# Design review of a nanobody against an Acetobacter cerevisiae DUF1176 protein

A tryptophan on a β-strand was the most distinctive residue of this site on the DUF1176 domain-containing protein from Acetobacter cerevisiae. The strands around it mixed aliphatic, polar and charged side chains, and loops completed the surface. All structures and outcomes described here came from computational prediction, and none was measured.

Target sequence: MGSLPENRGRIWIIPCTVRLSETTQVVIRAMPSSSVELLTFRQWDHGVWKTSPYLFNVTYDDQSGVLTSLHRDDSLGDCGTWTVWQASGADFIMQRLDAKTECDGREGPYRTLYLYPGALPS

Starting nanobody: QVQLVESGGGLVQPGGSLRLSCVASGFTGGIYVSNWFRQAPGKEREFVAGVSTSGDSTYYADSVKGRFTVSRDDAKNTVYLQMNSLKPEDTGVYYCKRLSNDEKRFLWGQGTQVTVSS

This is the structural model for those sequences.
């Protein structure tokens, strides 16, 4: 369980699947008004934007309100998508998306595909 | 490999000041979120102060507000904690916690000891 900054509510990061190299989670938000909501996130996968509640290998820093997801395309983590969101009020705003789409078995740099406040690609 | 190293700790009398530094090396993809934590003997690690990814927002534990100031020098990949009006209860090991884009996770430094004592 974590807190949104400035007492804007609480979040729960709930595991859906757990494997040795990857955990899939969803985020549940509870407002002080007692409303509860399953959050969804814009996500990028090999050129396709989608909206999904499923995040991967999630980290959350409740002091800053920074939430990250690292979706690995293989077990070594040499390819995949890393996305960073910032809590703003009760919502999460994408700050950065990095990806490496070529799984060549080597550690290499993920390439930045989005930086806030730029427009999200279609 | 990315490493975080804290420095600037020491022994100081109550009412004194110290400035801590957290230097990041091996970073190539930028640094997000920089937080300071502390741990007194026999206690859990607790949040002290932090600065947002953009550097526009700073945030403080209630116990240090008005006495501590966090700041950042992006050219040097360094985060500072200016500690003024130090009290014995500020004693502990101070750690920096920073989000690393290169490592795609939060990293912790090894810590620097601060002792406030007569």
């Amino acid at each position: 369980m974590g807190s949104l900054p400035e007492n804007r509510g609480r979040i729960w990061i709930i595991p859906c699947t757990v494997r040795l190299s990857e955990t899939t989670q969803v985020v549940i938000r509870a407002m002080p008004s007692s409303s509860v909501e399953l959050l969804t996130f814009r996500q990028w996968d090999h050129g396709v934007w989608k909206t999904s509640p499923y995040l991967f290998n999630v980290t959350y820093d409740d002091q800053s309100g920074v939430l990250t997801s690292l979706h690995r395309d293989d077990s070594l983590g040499d390819c995949g998508t890393w996305t960073v969101w910032q809590a703003s009020g009760a919502d999460f705003i994408m700050q950065r998306l990095d990806a490496k789409t070529e799984c060549d078995g080597r550690e290499g740099p993920y390439r930045t595909l989005y930086l806030y406040p730029g427009a999200l690609p279609s | 490999q990315v490493q975080l190293v804290e420095s600037g700790g020491g022994l100081v009398q109550p009412g004194g000041s110290l400035r801590l530094s957290c230097v990041a090396s091996g970073f190539t993809g930028g640094i997000y979120v920089s937080n300071w934590f502390r741990q007194a003997p026999g206690k859990e690690r607790e949040f002290v102060a932090g600065v947002s990814t953009s550097g526009d927002s700073t945030y403080y534990a209630d116990s240090v507000k008005g006495r501590f100031t966090v700041s950042r020098d992006d050219a040097k990949n360094t985060v500072y904690l200016q500690m003024n009006s130090l009290k014995p209860e500020d004693t502990g090991v101070y750690y920096c916690k920073r989000l690393s884009n290169d490592e795609k996770r939060f990293l912790w430094g090894q810590g620097t000891q601060v002792t406030v004592s007569s």

Numbering is sequential along each chain and follows no antibody scheme. In the starting model, the binder's CDR3 residues L99, N101 and K104 gathered around that tryptophan, W82. Target D61 made a hydrogen bond with binder N35 and a salt bridge with K97, and lay against F106. Binder V33, F47 and Y59 together covered target Q63, S64 and V66.

1. The first trial combined Y32V, S100D and F106T, and the modelled interface deteriorated sharply. Binder F106 had rested on target D61, while S100 only grazed target W82 and Y32 had no stable partner. The variant could not be placed reliably. Losing the ring at 106 was a plausible cause, but the three mutations were not separated.

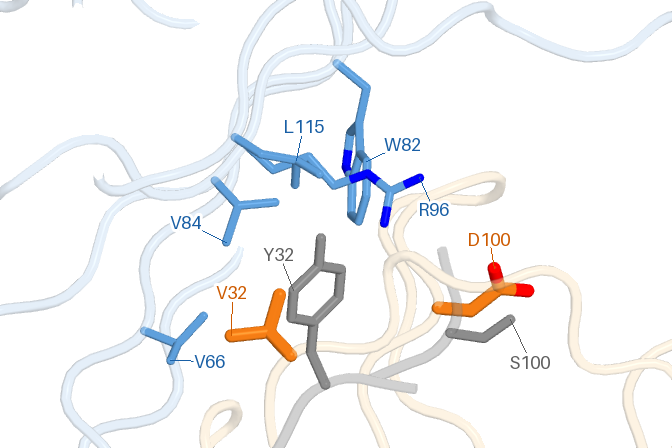
Y32V and S100D are overlaid on the earlier pose near target V66, W82 and R96, with old side chains gray, new ones orange and target residues blue. In every panel, a dashed line is a polar contact in that particular model; the text goes by what most predictions agree on, which may be fewer bonds.

2. Y32L with S52N was predicted to be beneficial, and the pair was carried forward in a new incumbent. In CDR1, L32 settled against target W82, where tyrosine had made no lasting contact. In CDR2, N52 just reached target Q86, which serine had not. The added hydrophobic packing may have mattered more, though neither mutation was tested alone.

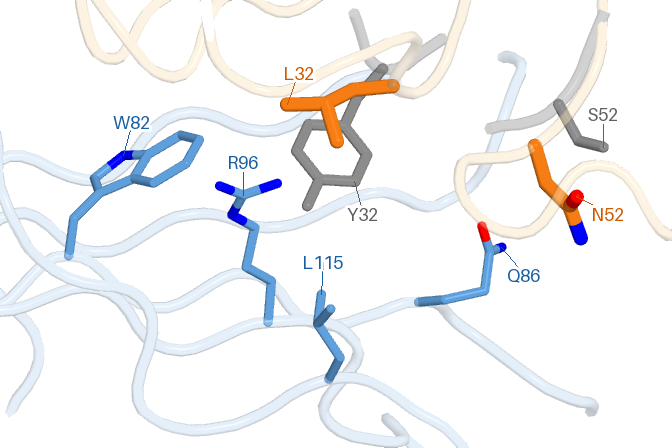
Y32L and S52N are shown with target W82, Q86, R96 and L115.

3. L32K alone had a strongly negative predicted effect. The leucine had lain against target W82, and with lysine no dependable binding mode emerged. A positive charge probably suited neither that hydrophobic contact nor the nearby target R96.

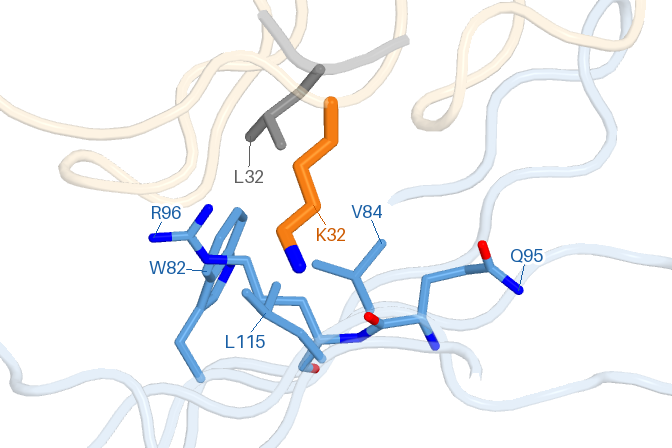
L32K is overlaid on the earlier pose beside target W82, V84 and R96.

4. T53F, Y59L and N101L together were predicted to be very harmful. Binder F53 packed against target V84 and Q95, where threonine had made only light contacts, and L101 kept target W82 and R96. Binder F106 also gained target V66. However, L59 merely brushed target Q63, whereas tyrosine had covered Q63 and S64. Binder L32 left target W82, and L99 lost target T68 and V84. These losses apparently outweighed the new packing.

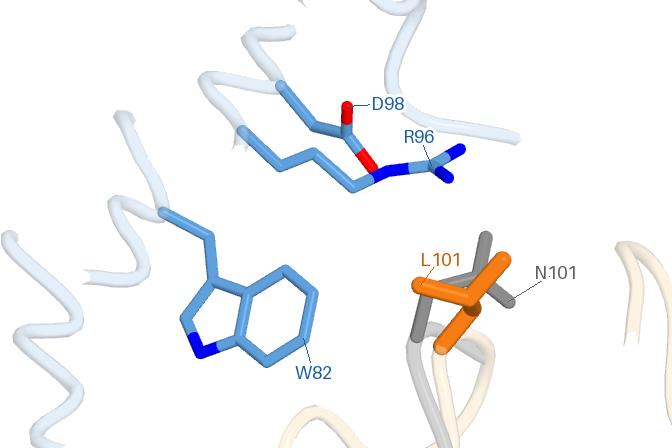
N101L is shown with target W82, R96 and D98.

5. With L99M, the modelled interface deteriorated severely. Binder L99 had fitted among target T68, W82 and V84, and the methionine variant found no convincing placement. Both side chains are hydrophobic, so the result suggested that this spot depended on leucine's compact, branched shape.

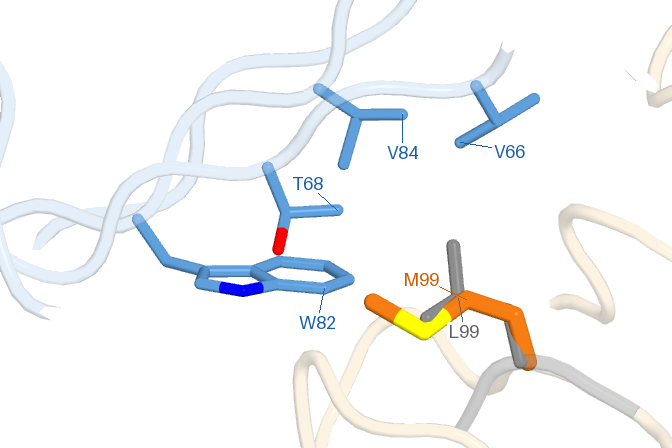
L99M is overlaid on the earlier pose among target V66, T68, W82 and V84.

6. The pairing of V33L and N35S was predicted to be highly deleterious. Binder L33 retained valine's contacts with target S64 and V66, but S35 lost the hydrogen bond to target D61, presumably because serine was too short. Binder L32 also came away from target W82, and Y59 from target Q63. Either mutation could have caused that wider loosening.

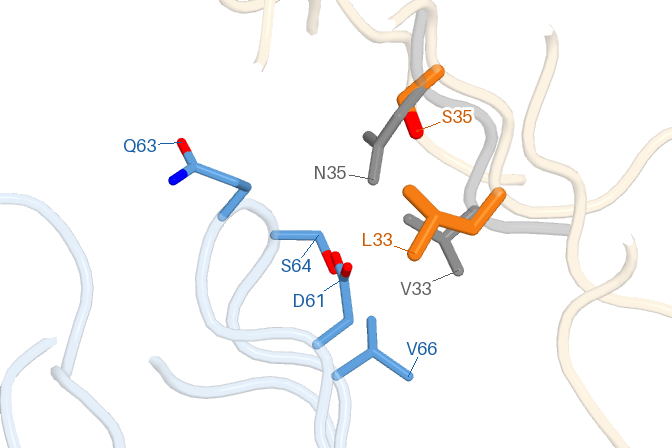
V33L and N35S appear with target D61, Q63, S64 and V66.

7. For S54D with S100R, the predicted effect was strongly negative. The two binder serines had only skimmed target Q95 and W82, respectively, yet the variant had no reliable pose. Such light contacts did not explain the result, although placing charges at the interface may have been costly.

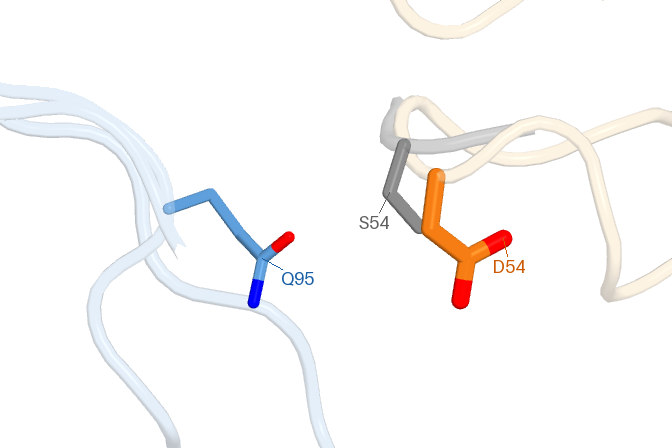
S54D is overlaid on the earlier pose next to target Q95.

8. L99F and K104H were jointly predicted to be very harmful. Both original residues had flanked target W82, with binder K104 also lying along target L70 and Y110. No trustworthy complex was obtained. Phenylalanine may have crowded the leucine's space, and histidine may have lacked lysine's reach.

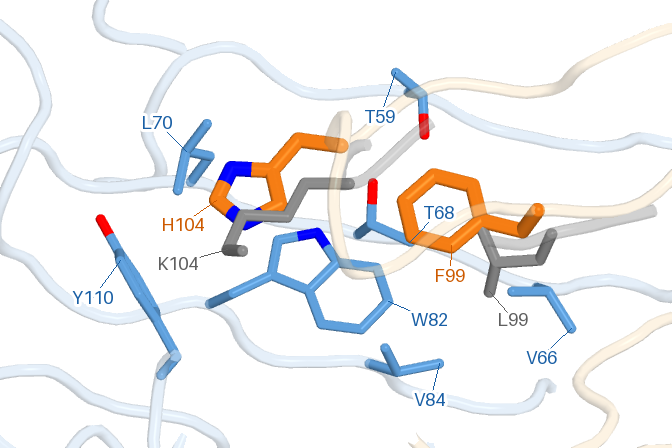
L99F and K104H are overlaid on the earlier pose with target T68, L70, W82, V84 and Y110.

9. T53D plus Y59L made the modelled interface deteriorate greatly. Binder T53 had lightly touched target V66, Q86 and Q95, and Y59 had covered target Q63 and S64. The variant's position was too uncertain to assign contacts. This second setback involving Y59L hinted that the target loop favored the aromatic ring, though position 53 changed both times.

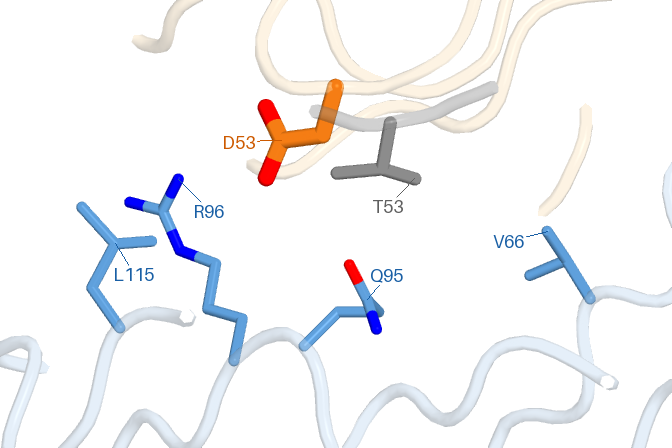
T53D is shown with target V66, Q95, R96 and L115.

10. The single mutation S54I was predicted to be helpful and became part of the incumbent. Serine had scarcely reached target Q95, whereas isoleucine packed against both Q95 and V66. Nearby, binder N52 gained contact with target S64 and a hydrogen bond to target Q86. The larger nonpolar side chain seemed to seat CDR2 better, enough to offset the loss of binder L32's packing with target W82 and L99's with target V84.

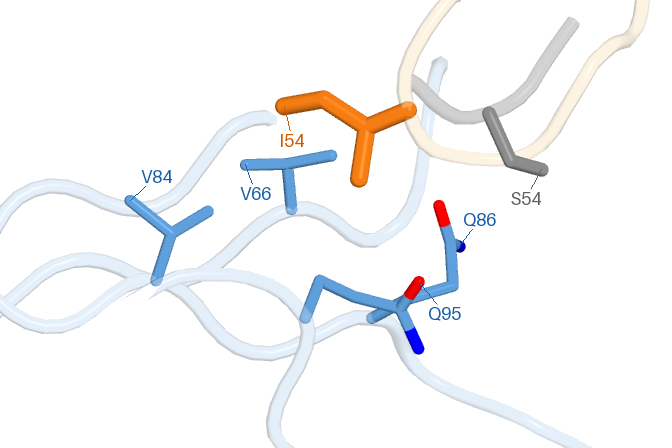
S54I appears with target V66, V84, Q86 and Q95.

11. N35D, Y59Q and S100R had a large negative predicted effect. The variant could not be positioned with confidence. Binder N35 had hydrogen-bonded to target D61, so aspartate there probably set two negative charges against each other. Removing the tyrosine from target Q63 and S64, or adding arginine near target W82, could also have contributed.

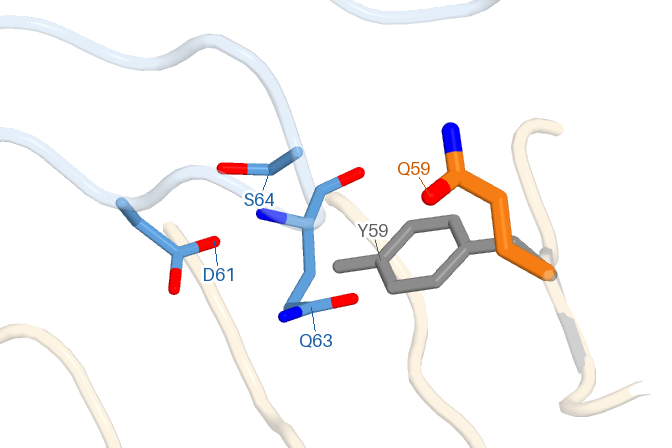
Y59Q is overlaid on the earlier pose near target D61, Q63 and S64.

12. The combination of L32Q, I54D and R105Q was predicted to be severely deleterious. Binder L32 had made glancing contact with target W82 and R96, as had R105 with target T59, while I54 had sat firmly on target V66 and Q95. No credible pose remained. Replacing the recently gained isoleucine with a charge was the most obvious suspect.

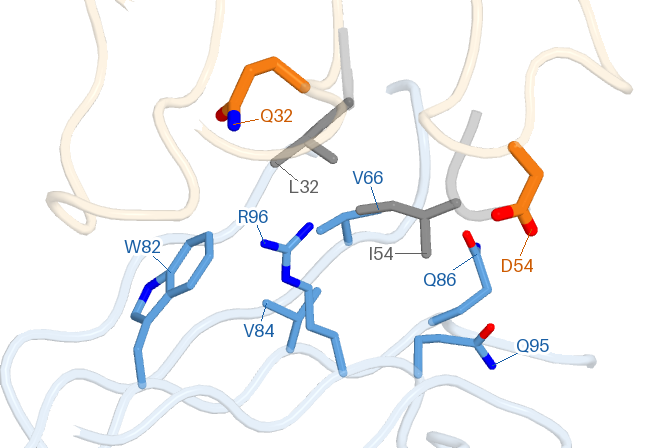
I54D and L32Q are overlaid on the earlier pose with target V66, W82, Q95 and R96.

13. After L32D and L99V, the modelled interface deteriorated drastically. Both binder leucines had bordered target W82, L32 loosely and L99 closely, and the variant's placement was unresolved. Aspartate was probably a poor neighbor for the indole ring, and valine may have been too short to span target T68 and W82.

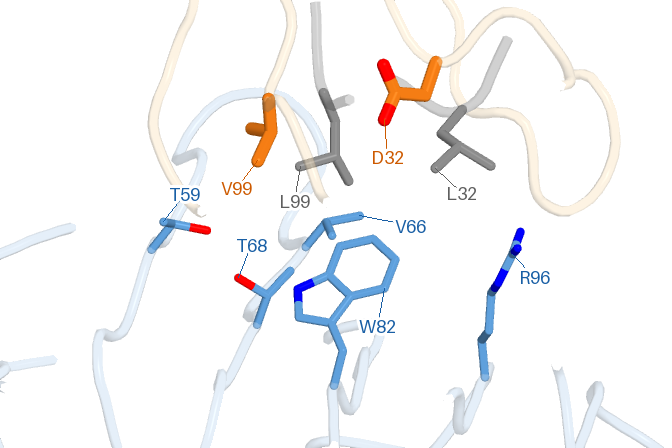
L99V and L32D are overlaid on the earlier pose beside target T68, W82 and R96.

14. L32F, S100R and K104N were predicted to be very harmful as a set. Binder F32 gained packing with target V66, W82 and V84. Binder N104 kept target L70 and hydrogen-bonded to T68, W82 and the backbone of N57, but gave up lysine's packing against W82 and Y110. Binder R100 had no stable partner, and V33, I54 and L99 lost target S64, V66 and T68, respectively. The new contacts seemed to come at the expense of the established fit.

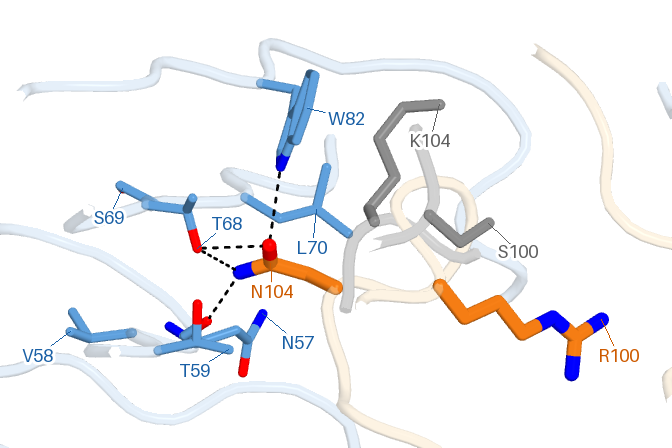
K104N and S100R are shown with target N57, T68, L70 and W82.

15. The predicted effect of N52T with S100D was negative, though milder than the earlier setbacks. Binder T52 stayed against target S64 but lost the hydrogen bond to Q86, and D100 lost serine's faint contact with target W82. The missing hydrogen bond offered the simplest explanation, without excluding a cost from the new charge.

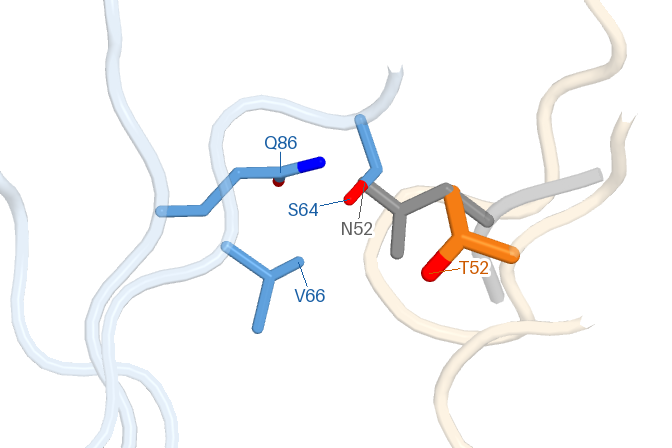
N52T appears with target S64, V66 and Q86.

16. With G30P, N101P and F106W, the modelled interface improved, and all three entered the incumbent. Binder W106 preserved phenylalanine's packing against target T59 and D61 and added a hydrogen bond to T59, plausibly through its indole NH. Binder P101 remained on target W82, and P30 brushed target R96, where glycine had made no steady contact. Binder L32 regained its packing with target W82, while I54 lost target V66. The prolines may have stiffened their loops, but no single mutation could be credited.

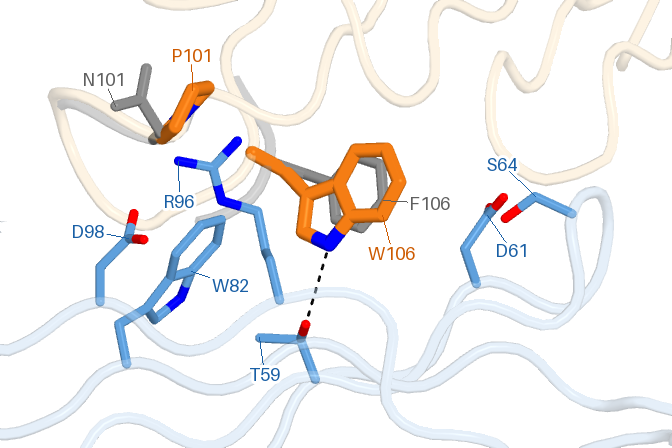
F106W and N101P are shown with target T59, D61, W82 and R96.

17. P30V, K104Y and W106L were predicted to be highly deleterious. None of the new side chains held a steady contact. Binder position 104 thus lost target L70, W82 and Y110, position 106 lost target T59 and D61, and position 30 lost its light touch on target R96. Removing two CDR3 supports at once probably accounted for most of the decline.

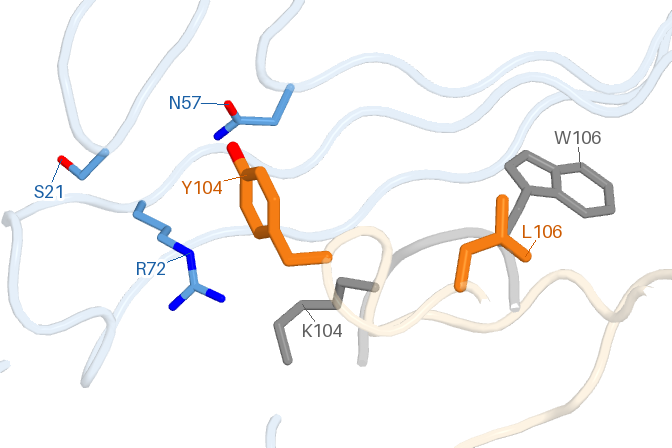
K104Y and W106L are shown near target S21, N57 and R72, with the old binder laid onto the new pose.

The best design came from trial 16 and carried G30P, Y32L, S52N, S54I, N101P and F106W. Its interface was modelled with confidence and was predicted to be far better than the starting one.

Final sequence: QVQLVESGGGLVQPGGSLRLSCVASGFTGPILVSNWFRQAPGKEREFVAGVNTIGDSTYYADSVKGRFTVSRDDAKNTVYLQMNSLKPEDTGVYYCKRLSPDEKRWLWGQGTQVTVSS

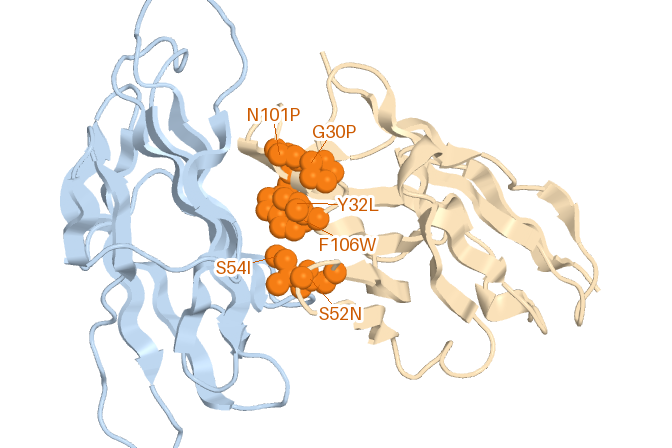
The final complex is shown with the target pale blue, the binder pale orange and the side chains that differ from the start as orange spheres.

Overall, the predictions favored enclosing target W82 with binder L32, L99, P101 and the long side chain of K104. Around target D61 and T59, they favored a neutral hydrogen-bonding amide at binder position 35 and an aromatic ring at 106, which was tryptophan in the best design. The target's Q63, S64 and V66 patch was served by binder V33 and the aromatics F47 and Y59. Toward target Q86 and Q95, the preferred binder residues were a hydrogen-bonding asparagine at 52 and a nonpolar isoleucine at 54.

Single mutations gave the firmest guidance, favoring isoleucine over serine at 54, leucine over lysine at 32 and leucine over methionine at 99. Combined mutations argued more tentatively against charges at binder positions 35, 53, 54 and 100, polar residues at 32, smaller side chains at 59 and 106, and replacing K104. New contacts alone did not ensure a better prediction, and every variant that replaced binder L99 or pulled it away from target T68 fared much worse.